# Tuning a helical minibinder against a KTSC domain

A phenylalanine on one of the target's strands marks this binding site, with other aromatic rings, serine-bearing loops and basic side chains nearby. The target is a KTSC domain-containing protein from Phyllobacteriaceae, possibly a single domain of it, and the binder is an 85-residue minibinder with three helices.

Target sequence: MPSTSIRKFDYDRNNRVLLVWFVASGKHYEFSDVPPEIFTAFKSAFAKGRYFNEHIRNHFRHRLVGPASFKD

Starting binder: SLRRRRYVKRIYNEIESIYNKIDAVKKSGSPNKVKQLKKYESELKSLLSRLLALLAAGSSDDFDIDVVIALIVDLLNGISRLIAQ

The predicted pose of the binder on its target:
């Protein structure tokens, strides 16, 4: 049973960019204009998938950084 | 695709329902707590298997599937901790 579906994450405070790597797809995404307080709460969240869905997924623009989708 | 997007949205709704059911079991002190939690665990594992199959096909909507999988994993970890109590 997997212990997490978010493989890792990183945050560039100066540019307010959040990077998230997903285990299942092997892809990672860049989220723009993420306030530091959102990152701090995400980092501290016990249930990171739930926090991500509620507070990040539809709240900030994102783009696929890689690897490219099969049907891009 | 629109078909995959609608399917994924339906799974989001189902996951929300399962969250509420698990929370109710946690609060109720039911003598059948472990049996109920194992039922929800089985449902979540079935959803996970289907979502992994969708990822294997590849798509521009993999992001939504990744997020739903993250939710399912959180729920499964939570169930494991509740059963261990």
């Amino acid at each position: 049973m997997p212990s997490t579906s978010i493989r890792k994450f990183d945050y560039d405070r100066n540019n307010r960019v959040l990077l998230v790597w997903f285990v299942a797809s092997g892809k990672h995404y860049e989220f723009s204009d993420v306030p530091p307080e959102i990152f701090t709460a995400f980092k501290s969240a016990f249930a990171k998938g739930r926090y991500f869905n509620e507070h990040i997924r539809n709240h900030f623009r994102h783009r696929l950084v890689g690897p490219a989708s099969f049907k891009d | 695709s629109l078909r995959r997007r609608r399917y994924v949205k339906r799974i989001y709704n189902e996951i929300e329902s399962i969250y509420n059911k698990i929370d109710a079991v946690k609060k109720s002190g039911s003598p059948n707590k472990v049996k109920q939690l194992k039922k929800y665990e089985s449902e979540l594992k079935s959803l996970l298997s289907r979502l992994l199959a969708l990822l294997a096909a590849g798509s521009s909507d993999d992001f939504d599937i990744d997020v739903v999988i993250a939710l399912i994993v959180d729920l499964l970890n939570g169930i494991s901790r509740l059963i261990a109590q």

All structures and binding effects here are computed estimates, which only experiments could confirm. Each mutant is built from, and compared with, the working design, meaning the best binder so far. Substitutions always refer to the binder.

## Mutant 1

What happens with Tyr19→His, Asn32→Asp and Ser60→Glu, when Tyr19 in helix 1 rests on target Arg50, loop residue Asn32 has no lasting contact, and Ser60 grazes target Ser69?

Predicted affinity falls. His19 stays against Arg50 and adds a hydrogen bond. At target Arg57, binder Tyr12 lets go while binder Asp64 gains a salt bridge. These mixed changes point to no clear cause.

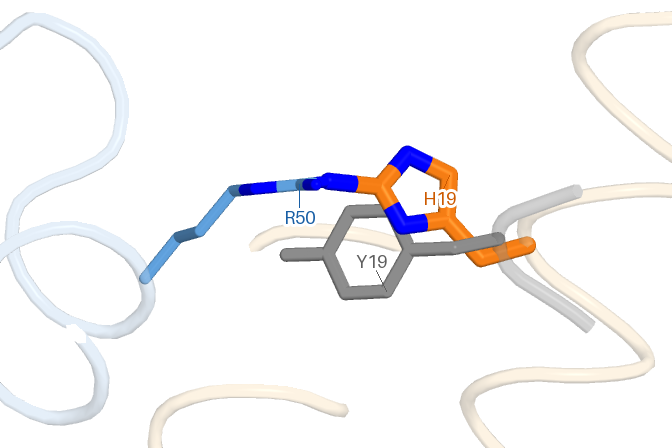
Tyr19→His beside target Arg50, with the old side chain gray, the new one orange and the target blue. Here and below, any dashes link polar atoms that lie close in one sampled model; the text goes by what most predictions agree on, which may be fewer bonds.

## Mutant 2

Leu55 in helix 2 covers target Ala24 and Ser25, while Asp66 in helix 3 lies against target Phe22 and hydrogen-bonds to Ser25's backbone and side chain. What do Leu55→Phe and Asp66→Lys do?

They bring a large predicted loss, and the binder cannot be placed reliably. Lysine cannot accept hydrogen bonds as aspartate does, a plausible cause, though the bulkier residue 55 may contribute.

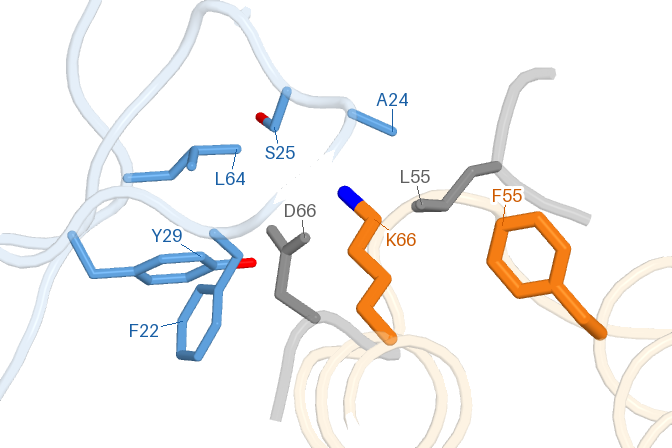
Asp66→Lys and Leu55→Phe with target Phe22, Ala24 and Ser25.

## Mutant 3

How do Tyr19→Gln and Asp62→Tyr fare, given that Tyr19 touches target Arg50 and Asp62, early in helix 3, forms a salt bridge with target Lys27?

The pair is predicted to weaken binding. Gln19 still meets Arg50, and Tyr62 lies against target Ser25 and Lys27 without pairing charges. The missing salt bridge may matter, as may binder Phe63 losing touch with target Phe22 and Arg57.

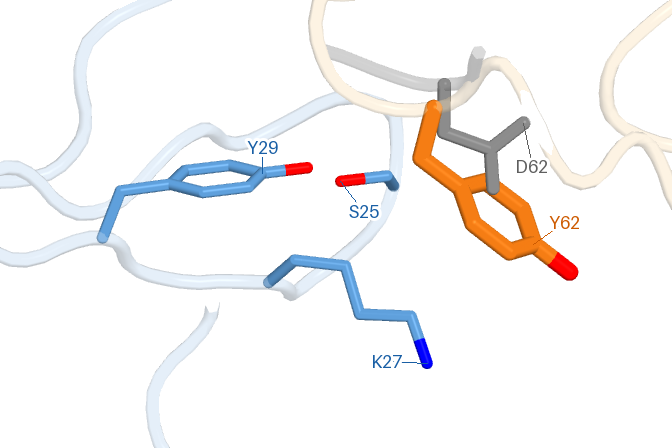
Asp62→Tyr with target Ser25, Lys27 and Tyr29.

## Mutant 4

In helix 3, Val67 nestles against target Phe52, Asn53 and Arg57, and Ala70 brushes target Ser5 and Gly49. What follows from Val67→Asn and Ala70→Gln?

Predicted affinity falls sharply. Asn67 keeps only Arg57, while Gln70 presses on Ser5 and Gly49 and hydrogen-bonds to the serine. The new bonds probably cannot offset lost nonpolar contact with Phe52 or crowding at position 70.

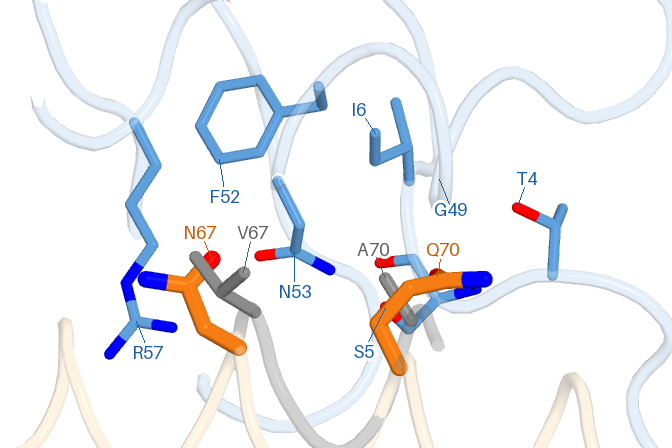
Val67→Asn and Ala70→Gln with target Ser5, Gly49, Phe52 and Arg57.

## Mutant 5

What comes of Tyr19→Arg, Glu41→Trp and Gly58→Met, when Tyr19 leans on target Arg50 and neither Glu41 in helix 2 nor loop residue Gly58 holds the target?

The predicted loss is large, with no dependable model of the complex. Arg19 might repel Arg50, or replacing a flexible glycine might strain the binder's loop.

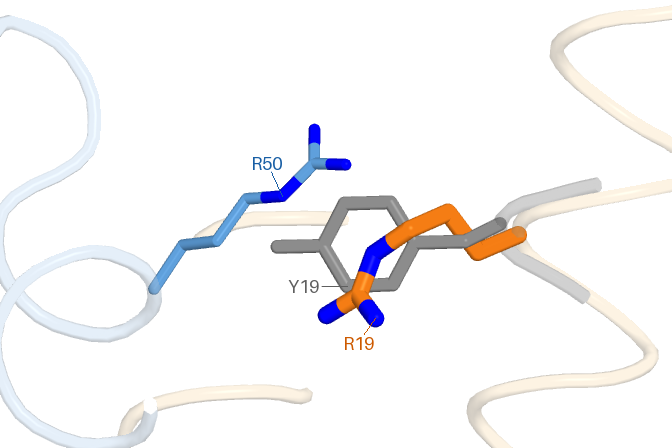
Tyr19→Arg with target Arg50.

## Mutant 6

In helix 3, Phe63 sits among target Phe22, Tyr29, Phe31, Phe52, Arg57 and His62, and Asn77 hydrogen-bonds to the backbone of target Ser3. What do Phe63→Met and Asn77→Leu do, together with Glu41→Asp outside the interface?

They are predicted to destabilize the complex. Met63 retains only Tyr29, Phe31 and His62, and Leu77 trades the hydrogen bond for contact with target Met1. A flexible methionine likely fills this aromatic pocket less well than a ring.

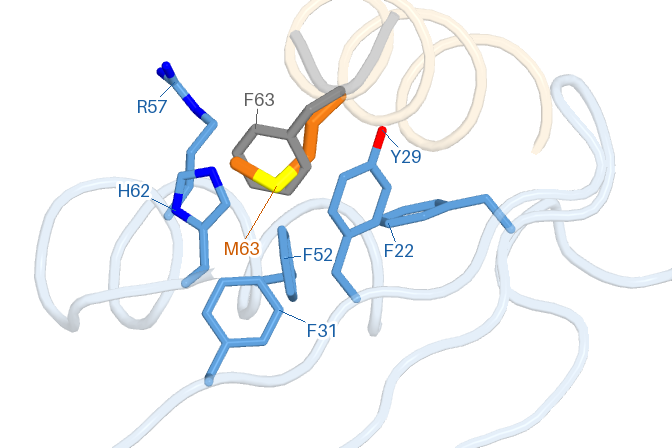
Phe63→Met with target Phe22, Tyr29, Phe31 and Phe52.

## Mutant 7

Binder Ala70 lightly touches target Ser5 and Gly49. A turn later, Asp74 meets target Ala47 and hydrogen-bonds to the backbone of Gly49 and Arg50. How do Ala70→Val and Asp74→Ser compare?

They give a predicted loss. Val70 fits against target Ser5, Phe22 and Gly49, but Ser74 hardly reaches Arg50. Aspartate suits the exposed backbone NH groups at the start of a helix, so removing this cap from the target helix is a likely cost.

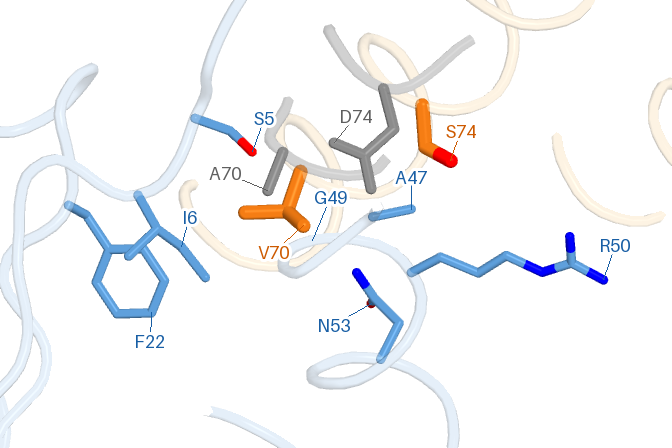
Ala70→Val and Asp74→Ser with target Ser5, Ala47, Gly49 and Arg50.

## Mutant 8

What is the effect of Ser60→Glu and Asp64→Glu, where loop residue Ser60 skims target Ser69 and Asp64 in helix 3 just reaches target Arg57?

Predicted affinity rises, and both substitutions enter the working design. Glu60 has no lasting partner, Glu64 still only grazes Arg57, and binder Tyr12 loses its hold on that arginine. The contacts do not explain the gain.

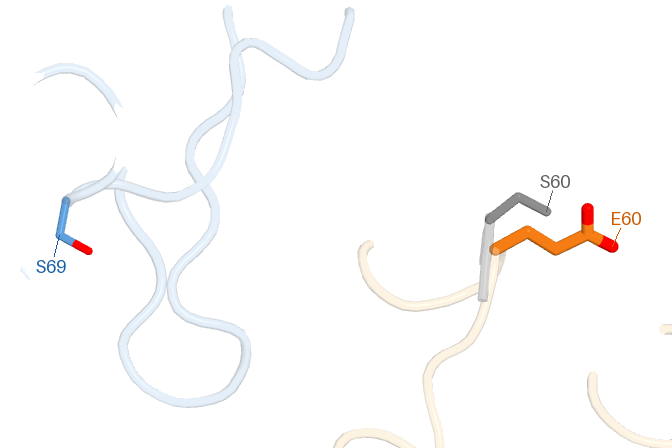
Ser60→Glu with target Ser69.

## Mutant 9

Tyr12 in helix 1 now only brushes target Asn53 and Arg57, as Ala70 does target Ser5 and Gly49. What happens with Tyr12→Ile and Ala70→Lys?

Binding is predicted to weaken greatly, and no trustworthy arrangement emerges. Alanine's light contact need not mean spare room: lysine may be too long for this spot, although Ile12 could share the blame.

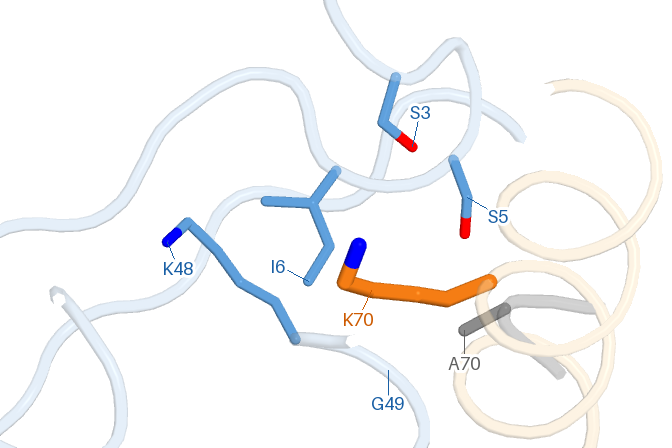
Ala70→Lys with target Ser5, Lys48 and Gly49.

## Mutant 10

How does the binder respond to Leu55→Trp and Asp66→Leu, replacing the leucine over target Ala24 and Ser25 and the aspartate bonded to Ser25?

Predicted affinity drops steeply, leaving the binding geometry uncertain. Leucine resembles aspartate in shape, but its side chain forms no hydrogen bonds, which may leave Ser25 unsatisfied. Tryptophan may also crowd the same loop.

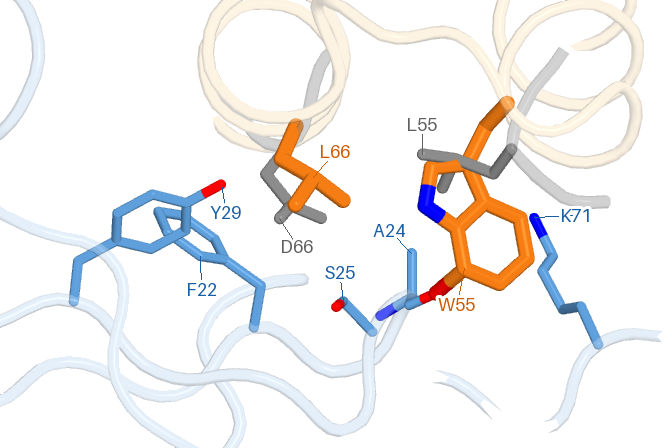
Asp66→Leu and Leu55→Trp with target Phe22, Ala24 and Ser25.

## Mutant 11

Binder Asp66 hydrogen-bonds to target Ser25, and Asp74 to the backbone of target Gly49 and Arg50. What do Asp66→Asn and Asp74→Phe bring?

A large predicted loss follows, without a reliable placement of the binder. Phenylalanine cannot cap the target helix, and asparagine may only partly imitate a carboxylate. Their separate costs are unknown.

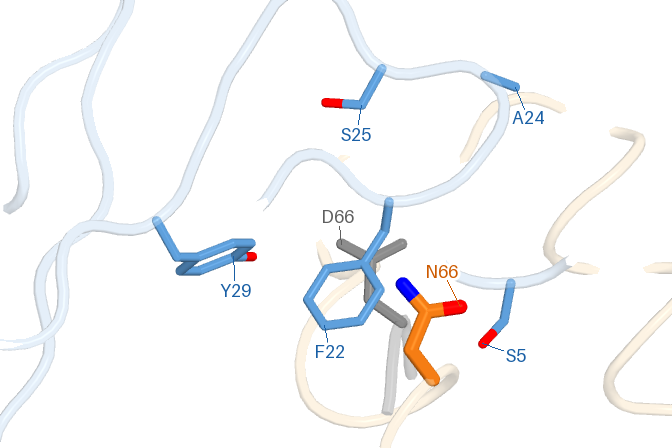
Asp66→Asn with target Phe22, Ala24 and Ser25.

## Mutant 12

What results from Tyr19→Trp, Asp66→Ala and Leu75→Arg, when Tyr19 rests on target Arg50, Asp66 engages target Phe22 and Ser25, and Leu75 in helix 3 grazes Arg50?

The set is predicted to destabilize the complex strongly. Ala66 keeps Phe22 but loses the Ser25 bonds, Trp19 finds no steady partner, and Arg75 puts positive charge beside Arg50. Lost bonding and repulsion probably both contribute.

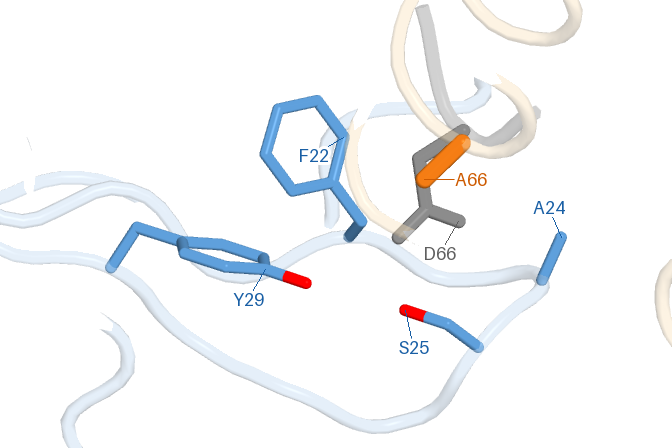
Asp66→Ala with target Phe22, Ser25 and Tyr29.

## Mutant 13

With binder Tyr19 still on target Arg50 and Asp66 still bonded to target Ser25, what do Tyr19→Trp and Asp66→Tyr produce?

The result is a large predicted loss. Trp19 meets target Ala47 and Arg50, and Tyr66 meets target Phe22 and Val23, but the binder shifts and its Leu55 leaves target Ala24 and Ser25. Aromatic contact seems a poor replacement for aspartate's hydrogen bonds.

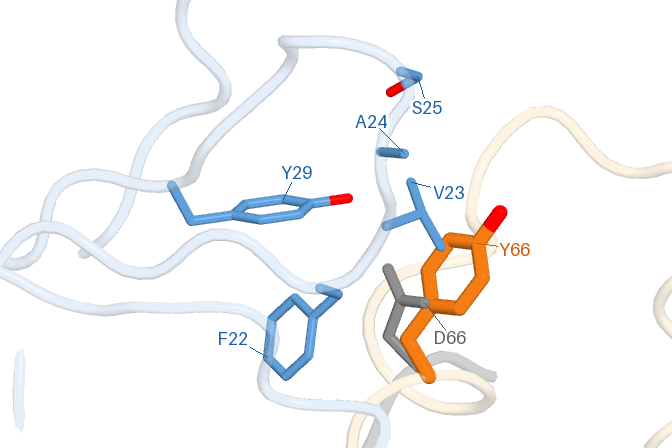
Asp66→Tyr with target Phe22, Val23 and Ser25.

## Mutant 14

How do Tyr19→His and Val67→Ala fare, given Tyr19's contact with target Arg50 and Val67's with target Phe52, Asn53 and Arg57?

They are predicted to strengthen binding, and both are carried forward. His19 only skims Arg50, while Ala67 keeps Phe52 and Arg57 and hydrogen-bonds to Asn53 through its backbone. Alanine favors helices and may let helix 3 settle more comfortably, but neither substitution is tested alone.

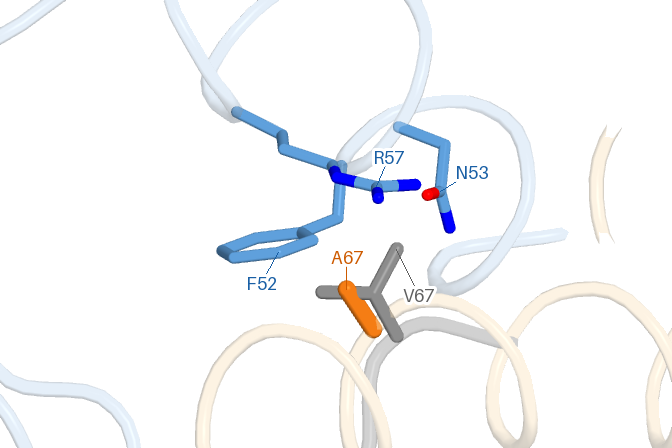
Val67→Ala with target Phe52, Asn53 and Arg57.

## Mutant 15

Binder Asp62 pairs with target Lys27, Val68 brushes target Asn53 and Arg57, and Ala70 grazes target Ser5, Gly49 and Asn53. What follows Asp62→His, Val68→Ile and Ala70→Asp?

Predicted affinity falls a long way. His62 gives up the salt bridge and hydrogen-bonds to target Tyr29, Ile68 scarcely meets Arg57, and Asp70 bonds to Ser5 while pressing on target Ile6 and Gly49. Confining a charge there and losing the Lys27 pairing may outweigh the new bonds.

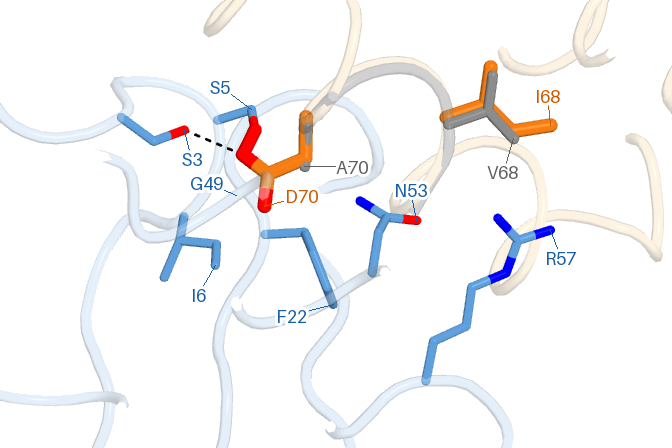
Ala70→Asp and Val68→Ile with target Ser5, Ile6, Gly49 and Arg57.

## Mutant 16

What happens with Phe63→Asn and Ile69→Thr, when Phe63 fills the target's aromatic pocket and Ile69, also in helix 3, touches target Ala24?

Binding is predicted to weaken severely. Thr69 keeps Ala24, and Asn63 keeps target Tyr29 and His62 but loses Phe31, Phe52 and Arg57. As with methionine, the pocket is probably underfilled, now by a polar group.

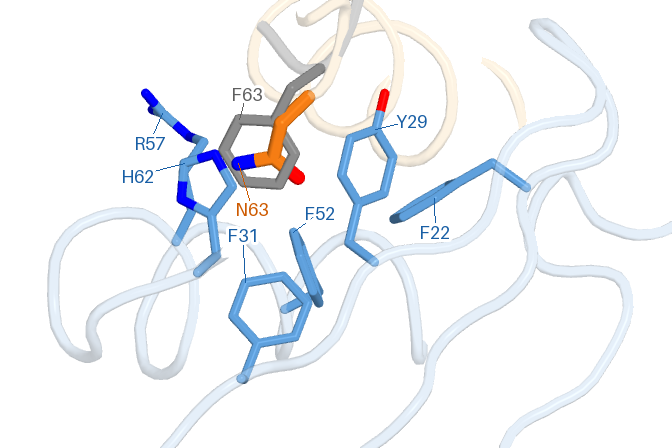
Phe63→Asn with target Tyr29, Phe31, Phe52 and His62.

## Mutant 17

Late in helix 3, Leu75 grazes target Arg50, and Arg81 lies on target Phe46, close to Arg50's like charge. What do Leu75→Phe and Arg81→Pro do?

Predicted affinity is essentially unchanged, so the working design stays. Phe75 settles against Arg50, and Pro81 has no lasting contact. Added packing and relief from repulsion may balance the lost Phe46 contact and proline's tendency to disrupt helices.

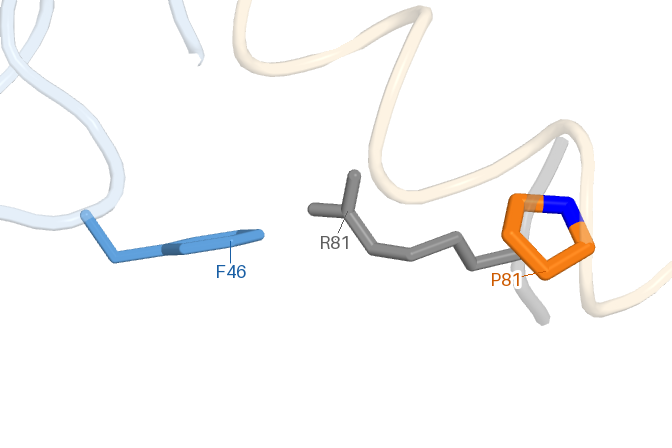
Arg81→Pro with target Phe46.

## Mutant 18

What comes of Asp66→Glu, Ala67→Leu and Ala70→Gln, where Asp66 bonds to target Ser25, Ala67 rests on target Phe52 and Arg57, and Ala70 skims target Ser5 and Gly49?

The predicted loss is large, and the binder's position is unresolved. Each side chain grows on a face lying close to the target, so crowding is a reasonable guess, even with the charge at position 66 preserved.

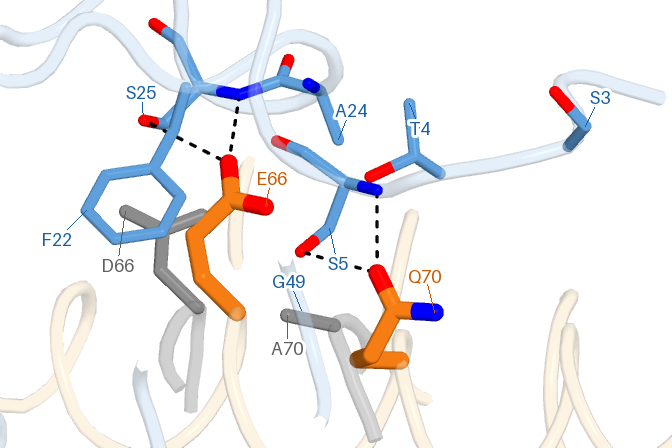
Asp66→Glu and Ala70→Gln with target Ser5, Phe22, Ser25 and Gly49.

## Mutant 19

Ile15 in helix 1 has no steady target partner, binder Val68 brushes target Asn53 and Arg57, and binder Arg81 touches target Phe46 near Arg50. How do Ile15→Val, Val68→Thr and Arg81→Ala fare?

They are predicted to stabilize the complex, and all join the working design. Thr68 hydrogen-bonds to Arg57, binder Tyr12 returns to that arginine, and binder Leu48 meets target Met1. Ala81 leaves the interface, removing a positive charge near Arg50, though binder Lys26 now approaches it. The new bond plausibly helps, but the credit cannot be divided.

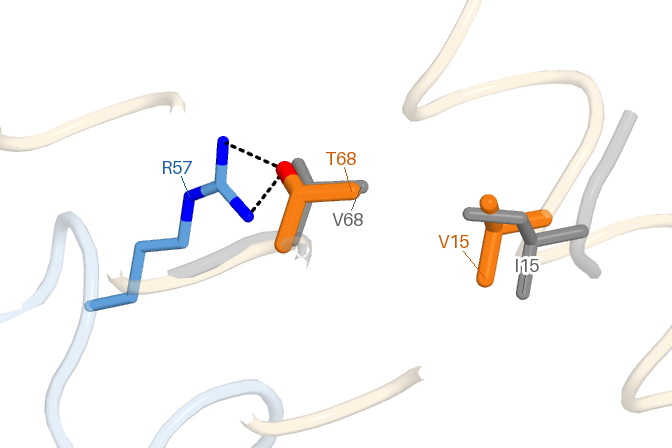
Val68→Thr and Ile15→Val with target Arg57.

## What the target wants from a binder

Mutant 19 is the best design overall, with a large predicted gain over the start. It carries Ile15→Val, Tyr19→His, Ser60→Glu, Asp64→Glu, Val67→Ala, Val68→Thr and Arg81→Ala, and its interface is modelled with confidence.

Final binder: SLRRRRYVKRIYNEVESIHNKIDAVKKSGSPNKVKQLKKYESELKSLLSRLLALLAAGSEDDFEIDATIALIVDLLNGISALIAQ

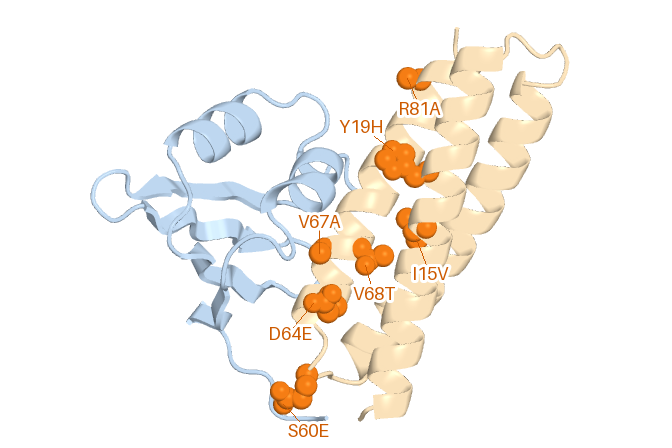
The final complex, with the target pale blue, the binder pale orange and side chains that differ from the start as orange spheres.

Every mutant combines substitutions, so preferences at single positions are inferences. The predictions favor an interface carried by binder helix 3, with phenylalanine at 63 filling the aromatic pocket, aspartate at 66 bonding to target Ser25, and aspartate at 74 capping the target helix at Gly49 and Arg50. Between these anchors, they favor small alanines at 67 and 70.

Around that core, the favored design answers the target's basic residues with acidic or polar partners: Asp62 for target Lys27, and Glu64 and Thr68 for target Arg57. It also keeps Leu55 over target Ala24 and Ser25.

The predictions argue against replacing the aspartates at 62, 66 or 74, removing the ring at 63, enlarging 55 or 70, and introducing arginine at 19 or 75 beside target Arg50. They favor preserving the anchors and close fit of helix 3 while making modest changes around them.